Seventeen residues are not needed to name this page

An antibody Fv against a Prochlorococcus DUF2555 domain-containing protein

The target is a DUF2555 domain-containing protein from Prochlorococcus.

Target sequence: MKFISENQISAELVNSFDEEMTIELAKRLEEDNYNTPFDGLKDWHLLRALAINRPELTTNYIHLLDQEPFDEN

Starting antibody Fv, numbered sequentially along each chain: VH: EVHLVESGGGLVQPGRSLRLSCAASGFTFSRRFMHWVRQAPGKGLEWVSDINREGDYQGYADSVKGRFTVSRDNAKNSLYLQMNSLRGEDTAIYYCAKLLIIFGSGPSLGMDVWGQGTTVTVSS VL: DIQMTQSPILLSASVGDRVTITCRASQSISYYLNWYQQRTNGSPRLLIYAASSLYSGVPSRFSGSGSGTDFTLTINSLQPDDEADYYCQQFDDDTGYTFGAGTRLEIK

Modelled complex:
């Protein structure tokens, strides 16, 4: 599958999220143990869509979007 | 200082094997996707392989699949490329590179740190 | 597979000139394109990511533009140290990473 942009994340998917699903998404992003970097970018886009459209779910996870992935060297 | 240093290149006959190493320093190696990219004499860059943070998922270019194996040892900050059944077309400078994942105004991927390369010559 | 076609293959210009190098993808890649510089006997260096974003530490005389299939790297006010080979590179979760064949920039 091609790299997913924000416009491929459906309103139906976003509206289907609950608090438990959001916790799992944030945990995957925090652990950052993805098989490919594309999988991490897909989750990032999903969390961003949630932050825009369902901000009540993402209050405690905004830091996962706003921090640039600097080399931590 | 961020450094990647490749080693293990040399002159080998077709059908033989070589193992390349890449020593990393100056960054958290275990948190980075790593890549091998090669460059044949007088030619451009060709992606060869990548490996995830834990080392349990690898990707390969079709030209090397089944012959090359990428691995890493996070305790030693080292990346490896085992090259079997070498062919003349594998002759190249082999670079290791660190992947930067860029978020913010537009998520993207970039190979931001490269080693100096190690030369592999496959010749009869 | 996605083919990346760079042009020109060879470019000769003078210090102070403005030059452009183009990269064309065989199908749309949105903005998922990087530019790299490689000086003689040197390793590649990331210049531009996401088609138009300047990587940290790269002089502002370098700029990138384009989306979809047609991309341009522009170098304003050429300096002697800009003599190098330049590569575009796309990324895609289906095909991995594909580099263009390169453009050699020679400074007169």

All structures and outcomes here come from computation, and none was measured in an experiment.

The first step, heavy-chain P107R, leaves the modelled interface about level. Pro107 in CDR-H3 rests against target Trp44 and His45, whereas arginine leans on target Leu41. One contact patch seems to substitute for another, and the starting design remains the current lead.

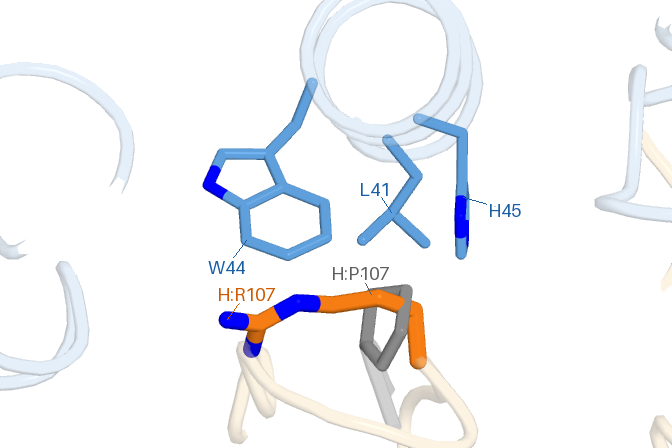
Heavy-chain P107R beside target Leu41, Trp44 and His45, with the old side chain gray, the new one orange and the target's residues blue. Dashes in these pictures mark polar contacts in a single prediction; the text follows the consensus of the predictions, so the two can differ.

Heavy-chain R53G, G104D and P107L together bring a predicted loss. Arg53 in CDR-H2 had a salt bridge and a hydrogen bond to target Asp32, which glycine cannot reproduce, and Asp104 adds negative charge against an acidic target. The model cannot place this variant reliably, so these explanations are tentative.

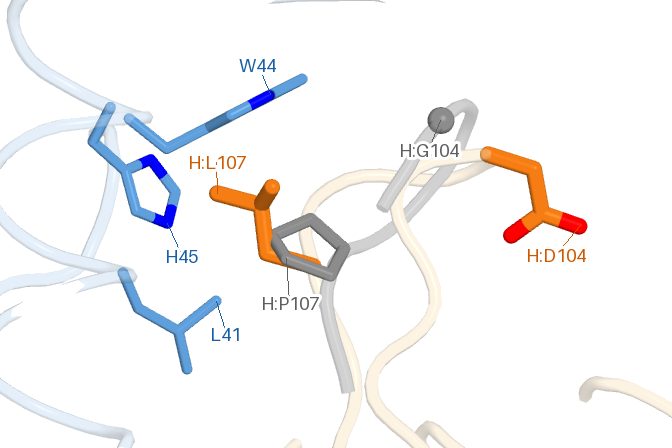
Heavy-chain P107L and G104D with target Leu41, Trp44 and His45.

With light-chain D93E, the modelled interface improves. Both acids at this CDR-L3 position pack against target Phe38 and form a salt bridge with target Lys42. Glutamate's extra length may ease that pairing, but it also gives up target Met1 and approaches the like charge of target Asp39, so the contacts do not clearly explain the gain. This becomes the current lead.

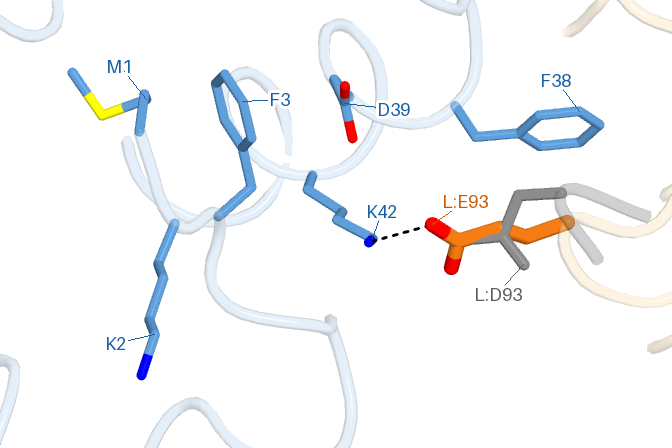
Light-chain D93E among target Met1, Lys2, Phe3, Phe38, Asp39 and Lys42.

Pairing heavy-chain N52Y with L109S produces a large predicted loss, with no dependable binding arrangement. Asn52 sat against target Asn35, where tyrosine may be too bulky. Leu109 in CDR-H3 covered target Pro37, Phe38 and Leu41, a hydrophobic patch poorly suited to small, polar serine. Either replacement could be responsible.

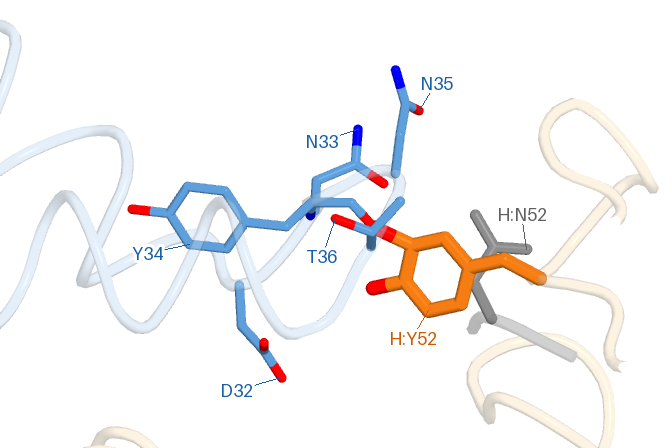
Heavy-chain N52Y beside the target stretch from Asp32 to Thr36.

Next come heavy-chain F33Y and R53K with light-chain E93D, and the modelled interface deteriorates. Phe33 in CDR-H1 lay along target Tyr34 through Pro37; tyrosine hydrogen-bonds to the Tyr34 backbone but packs against less of that stretch. Lys53 pairs with target Asp32 yet lacks arginine's contacts with target Glu31 and Asn33. The light-chain reversal also undoes the earlier gain, so blame cannot be assigned.

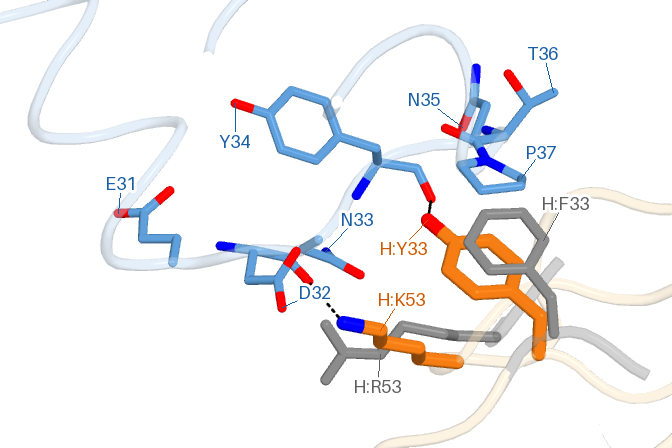
Heavy-chain F33Y and R53K along target Glu31 through Pro37.

Heavy-chain G26L and G104K, combined with light-chain Y32G, make little predicted difference. Heavy-chain position 26 is hardly involved either way. Lys104 exchanges glycine's backbone hydrogen bond to target Leu65 for contacts with target Asp66, while removing the light-chain tyrosine costs a hydrogen bond to target His45. Gains and losses may cancel, and the current lead stays.

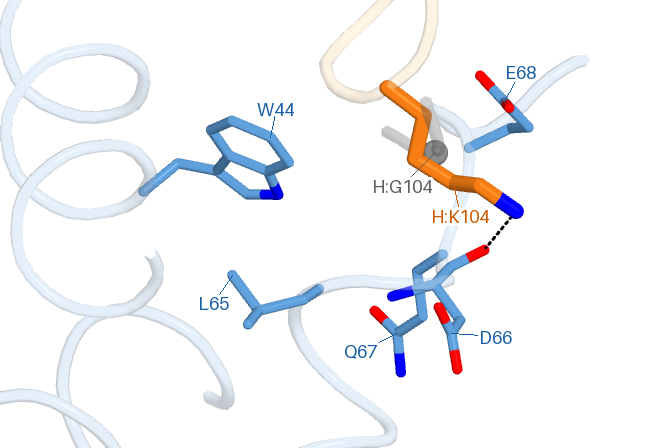
Heavy-chain G104K near target Trp44 and Leu65 through Glu68.

A design carrying heavy-chain D56T and G104N is less likely to bind, by the model. Position 56 only grazes target Asn35 before and after. Asn104 loses the backbone bond to target Leu65 and, unlike lysine, makes no firm contact in exchange, which may account for the decline.

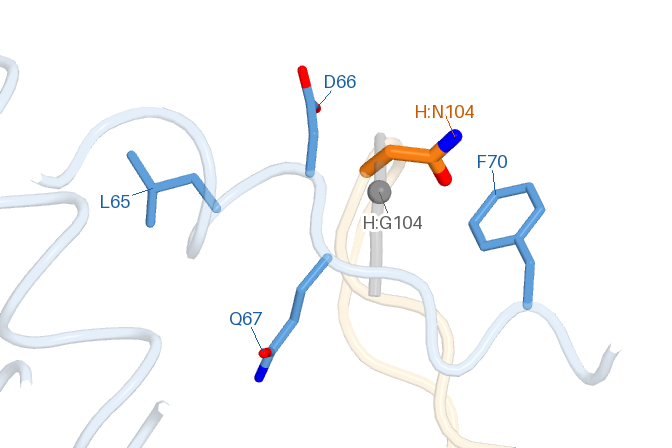
Heavy-chain G104N with target Leu65, Asp66, Gln67 and Phe70.

Heavy-chain R32Y on its own leaves the prediction essentially unchanged. Arginine's salt bridge with target Glu72 gives way to glancing contact with Phe70 and Glu72. This link to the target's tail appears dispensable here, though the tyrosine earns no place in the current lead.

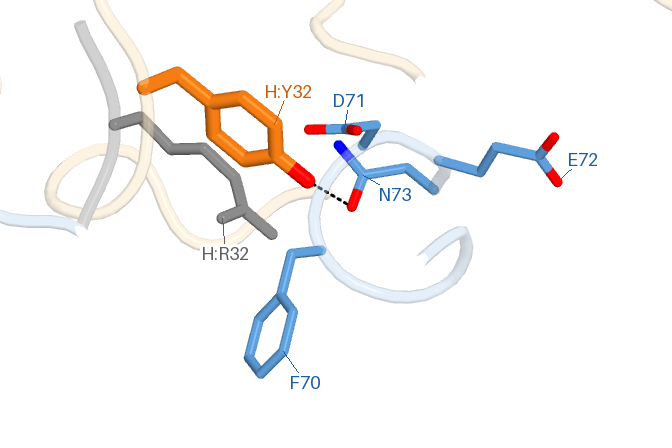
Heavy-chain R32Y beside target Phe70, Asp71, Glu72 and Asn73.

The modelled interface deteriorates with heavy-chain T28I and Y57T. Isoleucine has no hydroxyl to keep Thr28's hydrogen bond with target Glu72. In CDR-H2, Tyr57 spanned target Asn35 and Thr36, while the shorter threonine reaches only Asn35. Both changes remove something, and their costs cannot be separated.

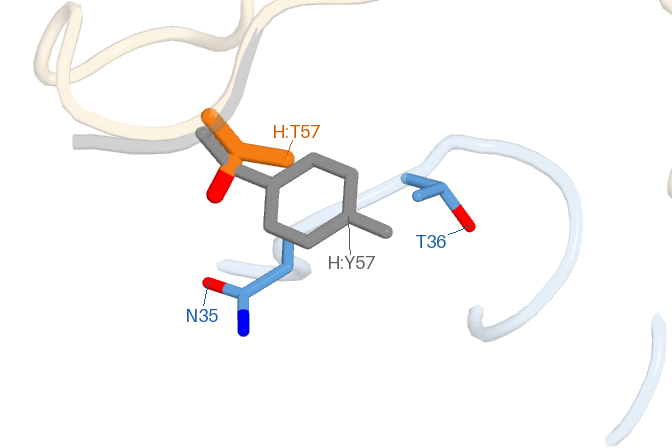
Heavy-chain Y57T against target Asn35 and Thr36.

Heavy-chain G104P with light-chain E93D gives a predicted loss. Proline packs against target Trp44, but the backbone bond to target Leu65 disappears, as might be expected for a rigid residue with no amide hydrogen. The antibody shifts, and light-chain Asp93 keeps target Phe38 while losing the salt bridge to Lys42.

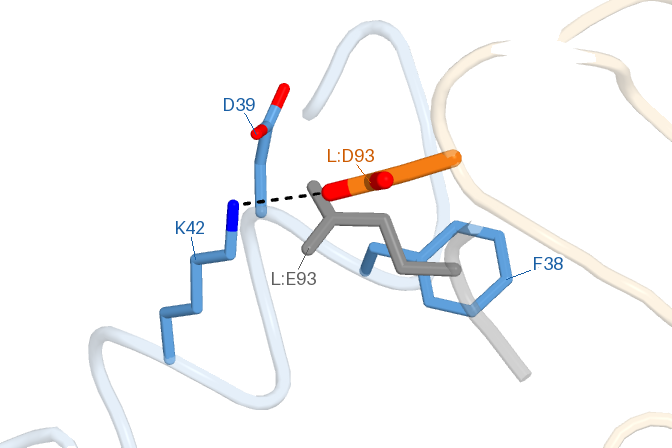
Light-chain E93D with target Phe38, Asp39 and Lys42.

Combining heavy-chain R32Y, F33I and L109V makes binding less likely, by the model. Ile33 retains only target Thr36 from the stretch that phenylalanine covered. Val109 keeps target Pro37 but falls short of Phe38 and Leu41. Tyr32 loses the salt bridge to target Glu72, but since R32Y alone was neutral, the smaller hydrophobic side chains are the likelier cause.

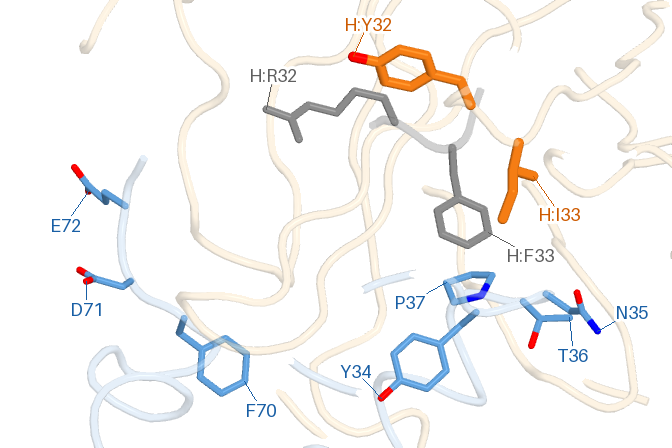
Heavy-chain F33I and R32Y with target Tyr34 through Pro37 and Phe70 through Glu72.

Heavy-chain G26H, F27L and N52T also yield a predicted loss. The first two positions go from brushing the target's tail to making no lasting contact, and Thr52 loosens the packing against target Asn35. Heavy-chain Arg31 picks up target Asp32 and Asn33, but this apparently fails to offset weakened contacts across CDR-H2.

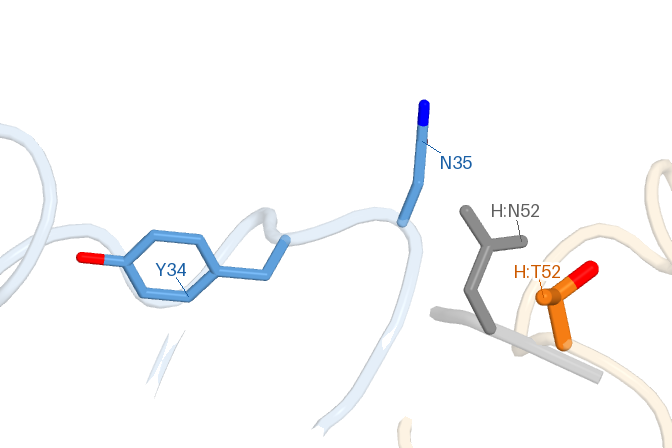
Heavy-chain N52T beside target Tyr34 and Asn35.

With heavy-chain Y57L and L109Y plus light-chain F91Y, the modelled interface deteriorates sharply, and no reliable placement emerges. Heavy-chain Leu109 and light-chain Phe91 both pressed against target Phe38, so the tyrosines may crowd this nonpolar patch or bury unsatisfied hydroxyls. Leu57 also removes the ring that lay over target Asn35 and Thr36.

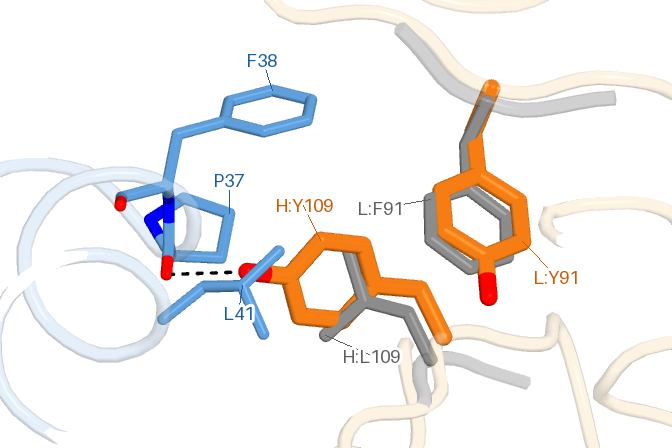
Heavy-chain L109Y and light-chain F91Y around target Pro37, Phe38 and Leu41.

Heavy-chain E54R, F103G and P107G deliver a predicted gain. Glu54 scarcely reached target Asn33, whereas arginine packs against it and forms a hydrogen bond, with a charge better suited to the nearby acids. In CDR-H3, Phe103 gives up packing on target Trp44 and Gln67 for a backbone hydrogen bond to Trp44, and Gly107 loosens its hold on target Leu41 and Trp44. The antibody shifts, perhaps helped by the more flexible loop, and heavy-chain Arg31 bonds to the backbone of target Glu30. All three replacements enter the current lead, sharing the credit.

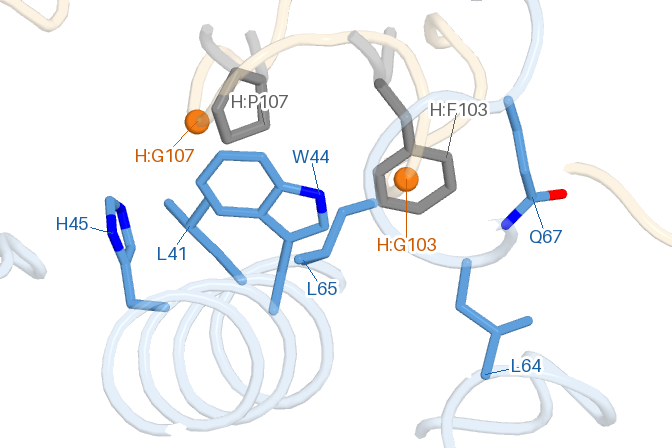
Heavy-chain F103G and P107G with target Leu41, Trp44, His45, Leu64, Leu65 and Gln67.

Adding heavy-chain R32Y, R54S and Q58T results in a predicted loss. Tyr32 trades a salt bridge with target Asp71 for contacts with Glu72, and position 58 stays out of contact. Ser54 lets go of target Asn33, and heavy-chain Arg31 loses target Glu30. This fits a useful role for Arg54 without isolating it.

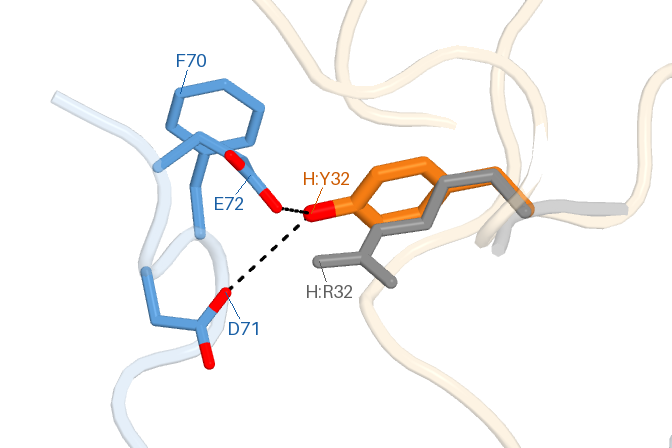
Heavy-chain R32Y near target Phe70, Asp71 and Glu72.

The modelled interface improves with heavy-chain I101P and light-chain D94Y. Ile101 packed against target Pro69 and Phe70, while proline only skims target Asp32. Its neighbour Ile102, however, gains a backbone hydrogen bond to Asp32, and heavy-chain Arg32 forms a salt bridge there, suggesting that proline reshapes CDR-H3 usefully. Light-chain Tyr94 replaces a salt bridge to target Lys2 with packing against it. The pair is carried forward, though their separate effects are unknown.

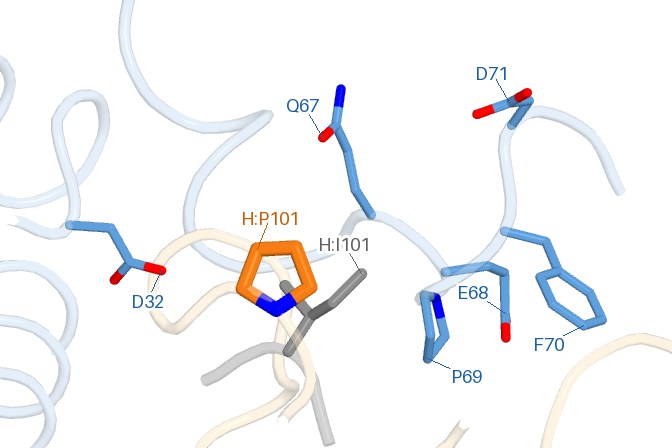
Heavy-chain I101P with target Asp32 and Gln67 through Asp71.

Heavy-chain R32Y and G103F with light-chain F91L cause a large predicted loss. Tyr32 now sacrifices a salt bridge with target Asp32, which may matter more than the earlier link to the tail. Phe103 adds packing against target His63 and Leu64, but light-chain Leu91 keeps only target Phe38 and loses Leu41. Heavy-chain hydrogen bonds to target Glu30 and Asn33 also vanish, so the restored bulk may disturb the wider fit. The current lead stands.

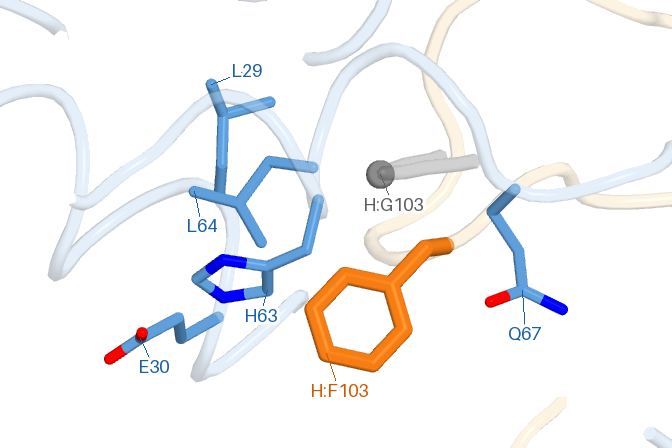
Heavy-chain G103F among target Leu29, Glu30, His63, Leu64 and Gln67.

The best design overall carries heavy-chain E54R, I101P, F103G and P107G with light-chain D93E and D94Y. Its interface is modelled with confidence, and it is predicted to be far more likely to bind than the starting antibody.

Final sequence: VH: EVHLVESGGGLVQPGRSLRLSCAASGFTFSRRFMHWVRQAPGKGLEWVSDINRRGDYQGYADSVKGRFTVSRDNAKNSLYLQMNSLRGEDTAIYYCAKLLPIGGSGGSLGMDVWGQGTTVTVSS VL: DIQMTQSPILLSASVGDRVTITCRASQSISYYLNWYQQRTNGSPRLLIYAASSLYSGVPSRFSGSGSGTDFTLTINSLQPDDEADYYCQQFDEYTGYTFGAGTRLEIK

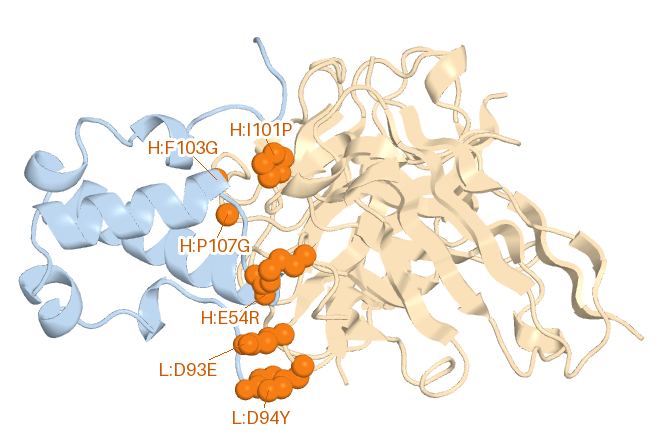
The whole final complex, with the target pale blue, the antibody pale orange and side chains that differ from the start as orange spheres.

The predictions favor a binder that covers target Pro37, Phe38 and Leu41 with well-fitted hydrophobic side chains, here heavy-chain Leu99, Ile102 and Leu109 and light-chain Phe91. Along target Glu30 through Thr36, they favor positive charge and hydrogen-bond donors, supplied by heavy-chain arginines 31, 32, 53 and 54 and Asn52, with the aromatic rings of Phe33 and Tyr57 alongside. Target Lys42 is best met by glutamate at light-chain 93, and light-chain Tyr32 and Tyr94 contact target His45 and Lys2.

In CDR-H3, the model prefers the combination of Pro101 with glycines at 103, 104 and 107, in which Gly104 bonds backbone to backbone with target Leu64. Designs fare worse when they shrink or add hydroxyls to the side chains over the hydrophobic patch, trim the aromatic rings, or remove arginines facing target Asp32 and Asn33. Most of that evidence comes from combined replacements, so it speaks more firmly about these patches than about any single residue.